# Mutating a nanobody against a TfoX/Sxy family protein

Target, a TfoX/Sxy family DNA transformation protein from Actinospicaceae (possibly one domain of it): MGTVIHGLSIDRAVNIGPVLSARLRSVGIESLEQLKRQGALEVWQLIAEQTPPEECVHTLLALEGAIRATRWTAIDQAERDRLVAAAGLDG

Starting nanobody: QVQLQESGGGLVQAGGSLRLSCAASGSISDALAVGWYRQAPGKQREFVAISFNDTENYAGSVKGRFTISRDNAKNTVYLQMNSLEPEDTAVYYCNVKMGGRDYWGQGTQVTVSA

Backbone model:
């Protein structure tokens, strides 16, 4: 008999508040395992239209932090810079 | 700049099937994502299905019963809906995410009778 393994609900993931959780669910991301499988950049692209421009960098870093199970401010600055550049947000 | 028109809705008995179509006025081959949403009376619009790259995500309530697909040559998105239940009754909306924009259709009514 197989065991169903449930991922952590997305609203319980680090850095994910109610607003970001709702945006993620609106594109079918309901668990941390789903977010990990697709990656922060890809998921960020799916919700970018719903995200105010001034929140885009924080949202991208929040997603990466959630994947790493850490607050986004703990992500190494070089890694943060690379992710922001990959999203085209390094202006 | 892309217009979307849904079709294929209607009245169907529980357990039945419908295939919804969403015709786009221009190419959708470069779309980041295509999706379906629905709004039942007295409820907020809710996510149904999305196709992003080679990944498909479904709302838990329709998983295993609904299948999203698209035909880029025909600029059309489909939703195959099987084993329909009265709780699936809603207006269904097509969504295309392309060029940094969300495009929406006007919706097609699906009514599932007991």
């Amino acid at each position: 008999m197989g065991t169903v393994i449930h991922g952590l609900s997305i609203d319980r993931a680090v850095n994910i508040g109610p607003v970001l959780s709702a945006r993620l669910r609106s594109v079918g991301i309901e668990s941390l395992e789903q977010l990990k499988r697709q990656g922060a950049l890809e998921v960020w692209q799916l919700i970018a239209e719903q995200t105010p421009p001034e929140e885009c960098v924080h949202t991208l870093l929040a997603l990466e932090g959630a994947i790493r199970a850490t607050r986004w401010t703990a992500i190494d600055q070089a890694e943060r810079d690379r992710l922001v550049a990959a999203a085209g947000l390094d202006g | 700049q892309v217009q979307l028109q849904e079709s294929g809705g209607g009245l169907v008995q529980a357990g039945g099937s419908l295939r919804l179509s969403c015709a786009a006025s221009g190419s959708i081959s470069d779309a980041l994502a295509v999706g379906w949403y629905r709004q039942a009376p007295g409820k907020q619009r809710e996510f149904v299905a999305i196709s992003f790259n080679d990944t498909e995500n479904y709302a838990g309530s329709v998983k295993g019963r609904f299948t999203i697909s698209r035909d880029n040559a025909k600029n059309t998105v489909y939703l195959q809906m099987n084993s329909l239940e009265p709780e699936d009754t809603a207006v269904y909306y097509c969504n295309v995410k392309m060029g940094g924009r969300d495009y929406w259709g006007q919706g097609t009514q699906v009514t599932v009778s007991a």

The site ran from a helix end and loop at target Ser26, Val27 and Gly28 to a helical face bearing Glu42, Gln45, Leu46 and Glu49. The binder met the first patch with framework Tyr37 and Phe47 and with Ile50 and Asn57 of CDR2, one of its three recognition loops. Binder Leu32 (CDR1), Phe52 (CDR2) and Asp102 (CDR3) lay against the helical face.

All structures and binding effects here were computed, not measured. Each mutant was made from and compared with the current lead, initially the starting nanobody.

## CDR2 and CDR3 along the target's helices

Thr55Trp+Asp102His changed a CDR2 threonine that grazed target Gln38 and a CDR3 aspartate that rested on target Glu49. Calculations indicated that the pair strongly disfavored complex formation. No reliable bound pose emerged, so contacts could not explain the loss, and neither mutation could be blamed alone.

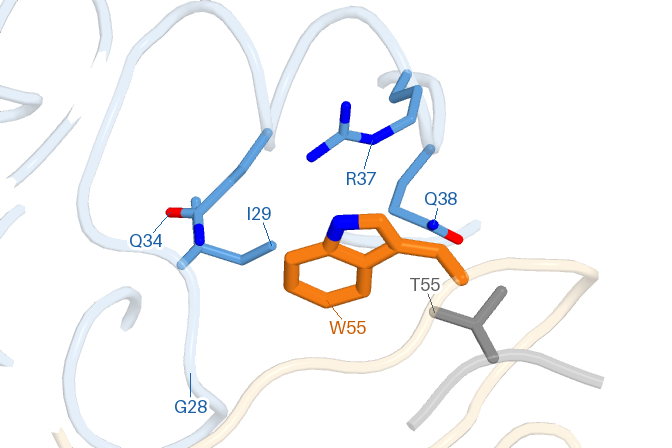
Thr55Trp, with the old side chain gray, the new one orange, and target Gly28, Ile29, Gln34, Arg37 and Gln38 blue. Here and below, any dashes link polar atoms that lie close in one sampled model; only those that persist from model to model count as bonds in the text.

Gly99Ser+Gly100Thr replaced two CDR3 glycines, the first without a steady contact and the second just reaching target Glu49. The predicted effect on binding, judged against the current lead, was a reduction. The mutant could not be placed with confidence. Losing adjacent glycines together may have restricted the loop.

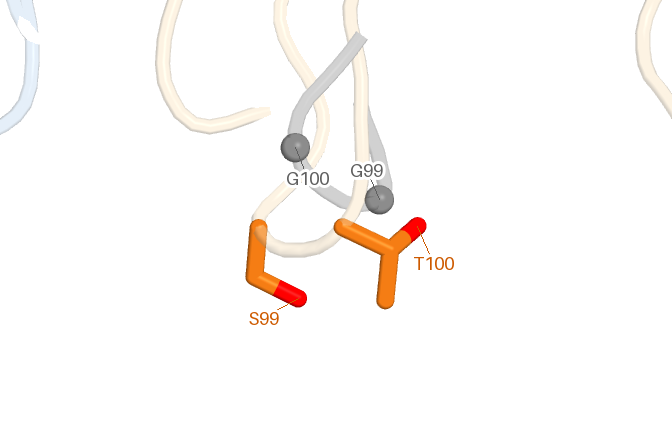
Gly99Ser+Gly100Thr, with no target residue near enough to be drawn.

Phe52Leu+Asp102His exchanged the CDR2 ring lying on target Glu42 and Leu46, along with the aspartate beside target Glu49. What this mutant did to modelled binding was reduce it. Its pose was uncertain, though leucine may have covered the helical face less fully than phenylalanine.

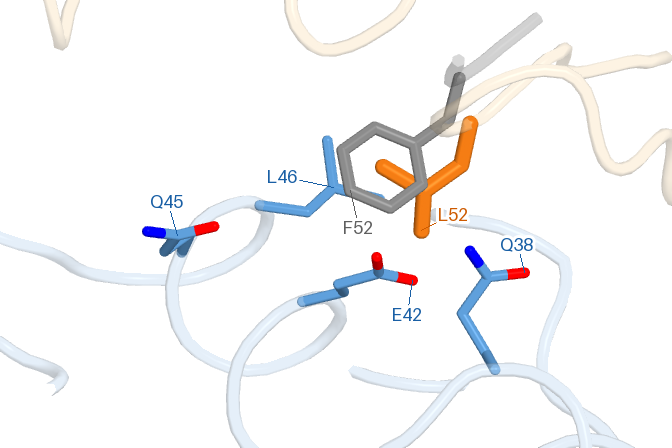
Phe52Leu beside target Gln38, Glu42, Gln45 and Leu46.

Thr55Phe+Arg101Thr altered two light contacts, from CDR2 to target Gln38 and from CDR3 to target Glu49. Under these mutations, predicted affinity hardly moved, and the starting design stayed the current lead. Phe55 settled against target Ile29 and Gln38, while Thr101 remained marginal. The backbone of binder Asp102 gained a hydrogen bond to target Glu49, but binder Phe52 left target Glu42, so gains and losses may have cancelled.

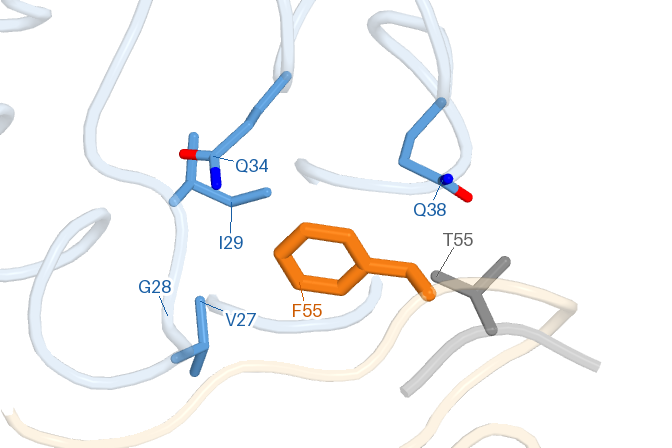
Thr55Phe beside target Val27, Gly28, Ile29, Gln34 and Gln38.

Thr55Trp+Gly100Thr enlarged two residues that had only brushed target Gln38 and Glu49, respectively. Calculations indicated that the pair favored complex formation, and it became the current lead. Trp55 spread over target Gly28, Ile29 and Gln38, and Thr100 met target Trp44 and Ala48. Binder Asn57 and Lys97 gained hydrogen bonds to the target backbone at Gly28 and Leu46, respectively, and Lys97 also leaned on that leucine. Added burial on both sides of the site probably helped. Each mutation had already appeared in a losing pair, so its partner evidently mattered.

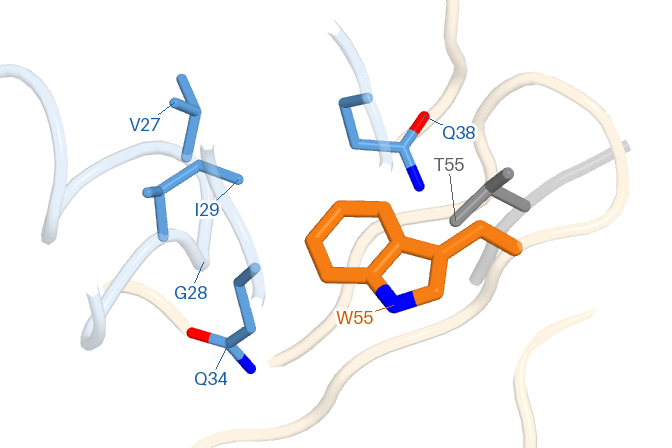
Thr55Trp beside target Val27, Gly28, Ile29, Gln34 and Gln38.

## Around target Gln38 and Leu46

Phe52Pro+Thr100Ser changed the ring now touching target Gln38, Glu42 and Leu46, and the threonine on target Trp44 and Ala48. The effect on computed binding was a large reduction. No dependable pose was found. Proline removed the aromatic surface and may have distorted CDR2, while serine gave up a methyl group available for packing.

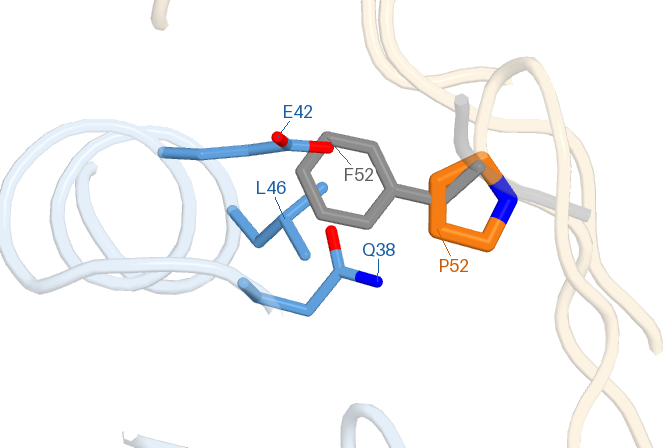
Phe52Pro beside target Gln38, Glu42 and Leu46.

Ala33Lys+Phe52Tyr replaced a CDR1 alanine that skimmed target Leu46 and added a hydroxyl to the ring on target Gln38, Glu42 and Leu46. Relative to the current lead, this mutant sharply reduced predicted binding. Its placement was unresolved, but a long charged chain and a more polar ring may have suited the leucine's surroundings poorly.

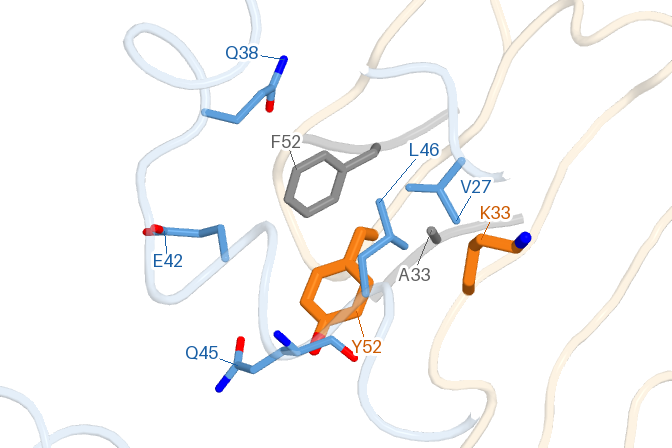
Ala33Lys+Phe52Tyr beside target Val27, Gln38, Glu42, Gln45 and Leu46.

Ala33Val+Trp55Tyr changed the same alanine near target Leu46 and the indole covering target Gly28, Ile29 and Gln38. Under this pair, expected affinity moved far downward. There was no trustworthy pose to inspect. Branched valine may have crowded position 33, or tyrosine may have covered too little of the target loop.

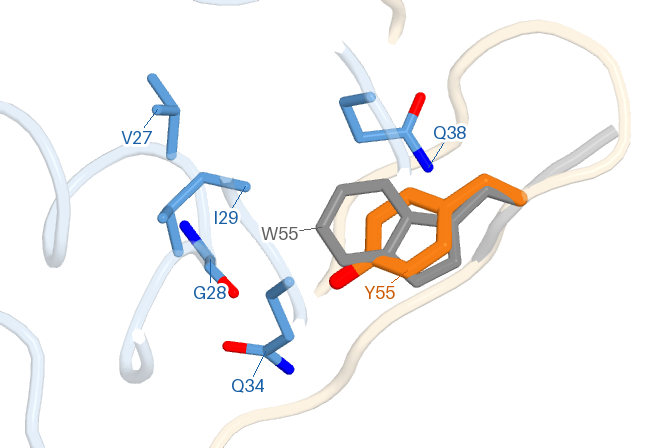
Trp55Tyr laid onto the earlier design's pose, beside target Val27, Gly28, Ile29, Gln34 and Gln38.

## The target's Trp44 to Glu49 face and the Gly28 loop

Tyr58Ala+Thr100Tyr removed a CDR2 ring with no steady contact and put a ring where threonine met target Trp44 and Ala48. Calculations indicated that this favored complex formation, and the mutant became the current lead. Tyr100 kept both contacts and added target Gln45, while Ala58 made no lasting contact. Binder Trp55 reached target Gln34, although binder Lys97 lost its hydrogen bond to the target backbone. Broader coverage by tyrosine was a plausible cause, but an indirect effect of Ala58 could not be excluded.

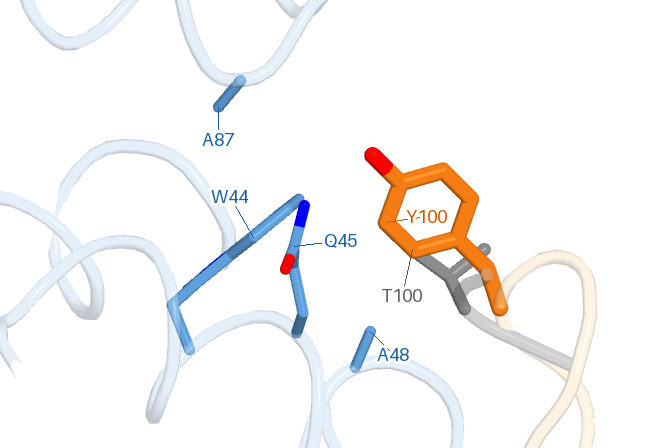
Thr100Tyr beside target Trp44, Gln45, Ala48 and Ala87.

Asn53Gly+Ala58Tyr+Tyr100Gly trimmed a CDR2 asparagine at the fringe of target Gln38 and Glu42, restored tyrosine at noncontacting position 58, and removed the ring on target Trp44, Gln45 and Ala48. The predicted effect on binding was a large reduction. No clear pose formed. The glycines may have cost packing and loosened both loops.

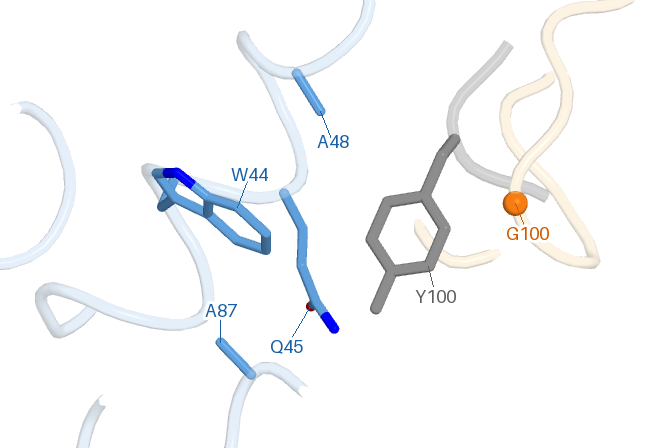
Tyr100Gly beside target Trp44, Gln45, Ala48 and Ala87.

Leu32Trp+Asn57Gly+Arg101Phe changed the leucine on target Gln45 and Leu46, the asparagine bonded to the backbone of target Gly28, and the arginine grazing target Glu49. What these mutations did to modelled binding was weaken it greatly. The complex was poorly defined, leaving crowding by Trp32 and loss of the asparagine's hydrogen bond as possible causes.

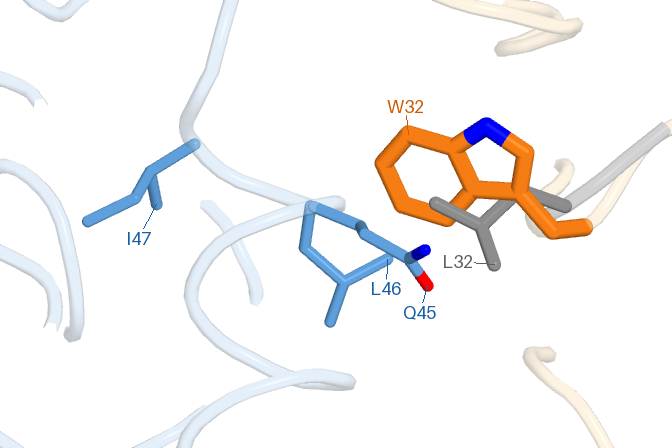
Leu32Trp laid onto the earlier design's pose, beside target Gln45, Leu46 and Ile47.

Arg101Met+Asp102Tyr replaced two charged residues near target Glu49. The arginine only skirted it, whereas the aspartate pressed against it and hydrogen-bonded to it through the binder backbone, despite their like charges. Under this pair, computed affinity fell steeply. No credible pose explained why, but removing the like charge was not sufficient in this combination.

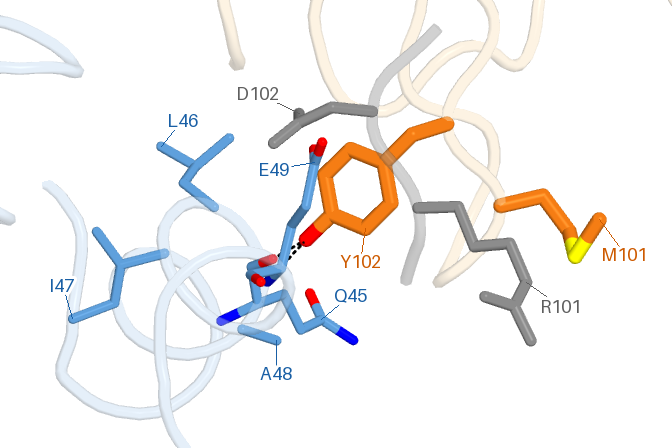
Arg101Met+Asp102Tyr beside target Gln45, Leu46, Ile47, Ala48 and Glu49.

Ile50Val+Asn57Arg+Tyr100His altered the isoleucine on target Val27, the asparagine bonded to target Gly28, and the tyrosine over target Trp44, Gln45 and Ala48. Calculations indicated that the combination strongly disfavored complex formation. The binder had no reliable placement. Shorter valine may have fitted less snugly, and arginine may have been too long to reproduce the asparagine's bond.

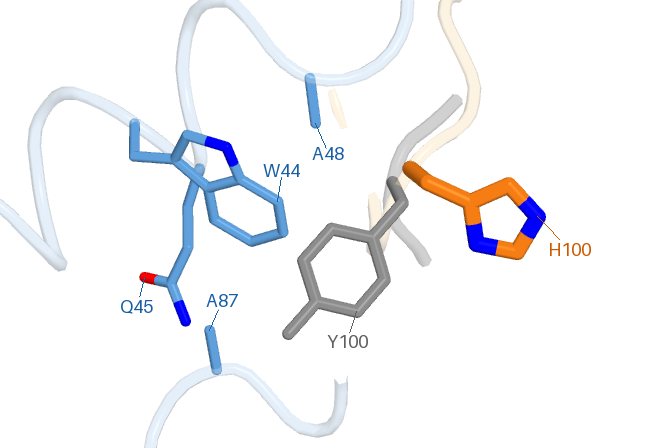
Tyr100His laid onto the earlier design's pose, beside target Trp44, Gln45, Ala48 and Ala87.

Ile50Met+Phe52Tyr+Tyr100Asn changed the contact with target Val27, the ring on target Gln38, Glu42 and Leu46, and the ring on target Trp44, Gln45 and Ala48. Judged against the current lead, the effect was a large reduction in predicted binding. Tyr52 hydrogen-bonded to the backbone of target Val27 and still touched Gln38 and Leu46. However, Met50 scarcely reached target Val27, Asn100 only brushed target Gln45, and binder Trp55 traded target Gly28 for Arg37. Lost packing apparently outweighed the new bond.

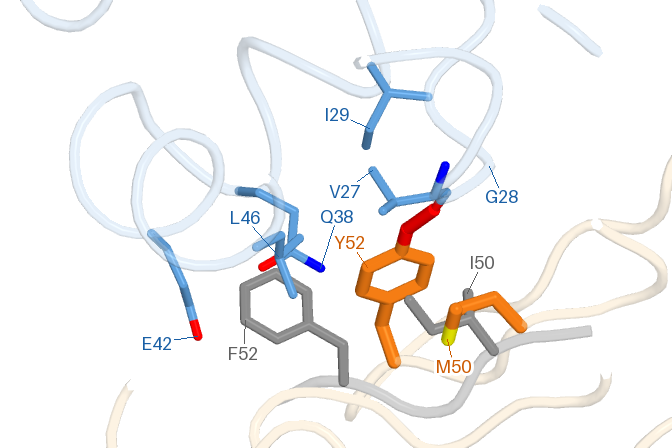
Ile50Met+Phe52Tyr beside target Val27, Gly28, Ile29, Gln38, Glu42 and Leu46.

## Around target Arg37, Glu42 and Glu49

Asn53Arg+Gly99Ser+Asp102His replaced the asparagine bordering target Gln38 and Glu42, a glycine without steady contact, and the aspartate against target Glu49. What this mutant did to predicted binding was improve it, and it became the current lead. In a shifted pose, Arg53 formed a salt bridge with target Glu42, and Ser99 grazed target Gln45. His102 hydrogen-bonded to the backbone of target Gln45 and lay against Leu46 and Glu49.

Elsewhere, binder Asp54 gained a salt bridge with target Arg37, which binder Trp55 also reached as it left target Gly28. Binder Leu32 took over from Phe52 on target Glu42, and binder Tyr100 lost target Trp44. Better charge matching probably helped, though no mutation was isolated, and Gly99Ser and Asp102His had both featured in losing mutants.

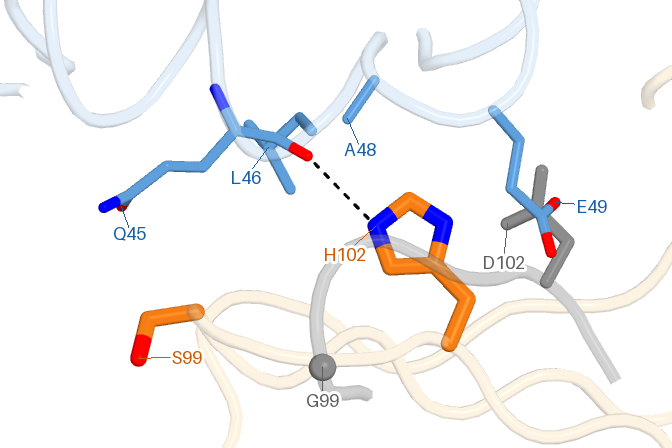
Gly99Ser+Asp102His beside target Gln45, Leu46, Ala48 and Glu49.

Asp30Gly+Asp54Ser+Trp55Phe changed a CDR1 aspartate with no steady contact, the aspartate paired with target Arg37, and the indole that spanned target Ile5, Ile29, Gln34, Arg37 and Gln38 and hydrogen-bonded to Gln38. Under these mutations, modelled affinity dropped sharply. Neither Gly30 nor Ser54 held a contact, Phe55 kept only target Gln34 and Arg37, and binder Arg53 lost its salt bridge. Losing ionic pairing and indole coverage together probably weakened CDR2's hold.

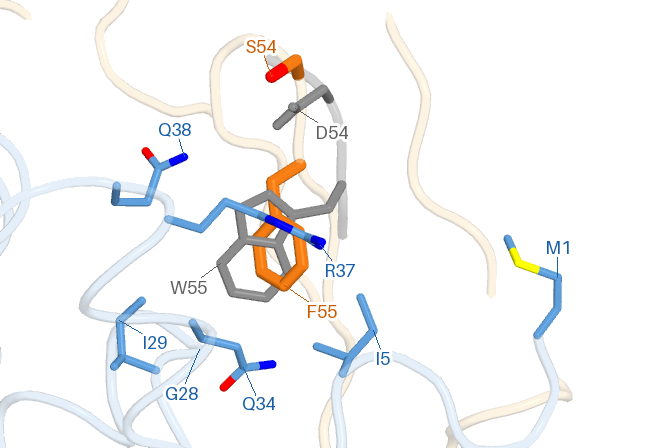
Asp54Ser+Trp55Phe beside target Met1, Ile5, Gly28, Ile29, Gln34, Arg37 and Gln38.

Leu32Val+His102Gly shortened the leucine on target Glu42, Gln45 and Leu46 and removed the imidazole engaging target Gln45, Leu46 and Glu49. Calculations indicated that the pair strongly disfavored complex formation. Val32 retained only target Gln45, and Gly102 offered just a backbone hydrogen bond to target Glu49. The pose shifted: binder Phe52 regained target Glu42, but binder Asp54 lost its salt bridge and Trp55 left target Gln34 and Arg37. The larger side chains may have helped hold CDR2 in position.

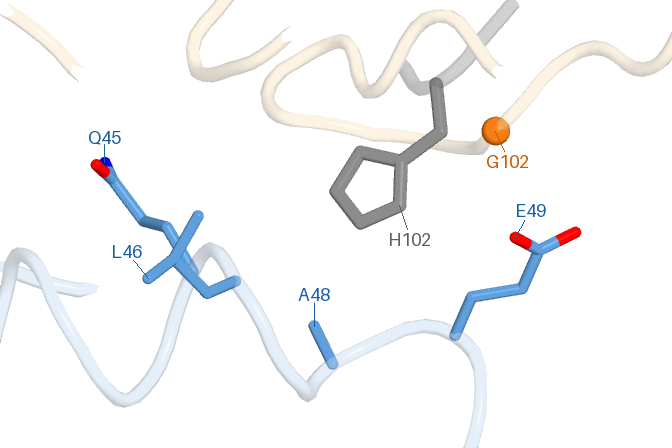
His102Gly beside target Gln45, Leu46, Ala48 and Glu49.

Asp54Ser+Trp55Val+His102Tyr replaced the partner of target Arg37, the indole over target Ile29 and its neighbors, and the histidine bonded to target Gln45. The effect on expected binding was a large reduction. No convincing pose was obtained. Serine could not form a salt bridge, valine was probably too small, and tyrosine may not have matched histidine's bonding geometry.

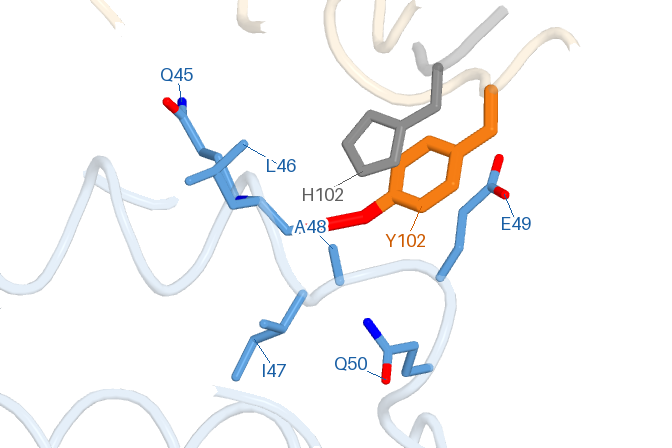
His102Tyr beside target Gln45, Leu46, Ile47, Ala48, Glu49 and Gln50.

## The whole interface

Best design overall: QVQLQESGGGLVQAGGSLRLSCAASGSISDALAVGWYRQAPGKQREFVAISFRDWENAAGSVKGRFTISRDNAKNTVYLQMNSLEPEDTAVYYCNVKMSYRHYWGQGTQVTVSA

It carried Asn53Arg+Thr55Trp+Tyr58Ala+Gly99Ser+Gly100Tyr+Asp102His and was predicted to bind far better than the start, with a confidently modelled interface.

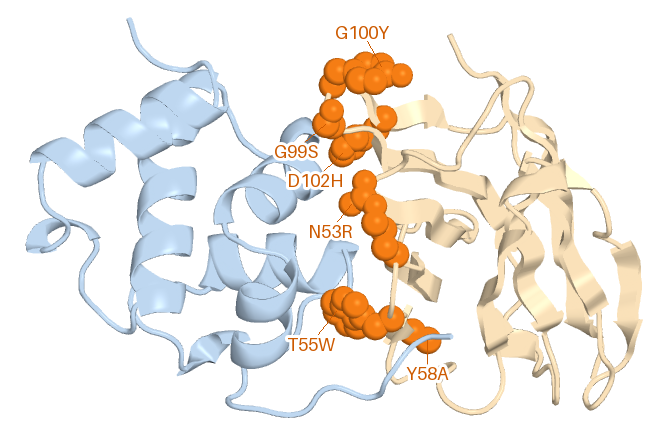
The final complex, with the target pale blue, the binder pale orange and side chains that differ from the start as orange spheres.

The predictions favored a CDR2 that combined broad packing with matched charges: tryptophan at 55 over target Ile5, Ile29, Gln34, Arg37 and Gln38, a positive residue at 53 facing target Glu42, and a negative one at 54 facing target Arg37. Around target Leu46 they favored nonpolar Leu32 and Phe52, with a small Ala33. In CDR3 they favored histidine at 102, though only in the mutant that also introduced Arg53 and Ser99. Tyrosine at 100 accompanied a gain but was not among the main final contacts.

The favored design also kept binder Tyr37, Phe47, Ile50 and Asn57 on target Ser26 to Gly28, the outer two bonding to its backbone and the others packing against it. Binder Glu56, Lys63 and Trp104, never mutated, made polar contacts with target Gly2, Glu30 and Glu49, respectively.

The predictions disfavored mutants that shrank Trp55 or Tyr100, resized Leu32, enlarged Ala33, or replaced Ile50, Phe52, Asp54, Asn57 or His102. Because mutations always came in groups, these preferences applied most firmly to the combinations tested.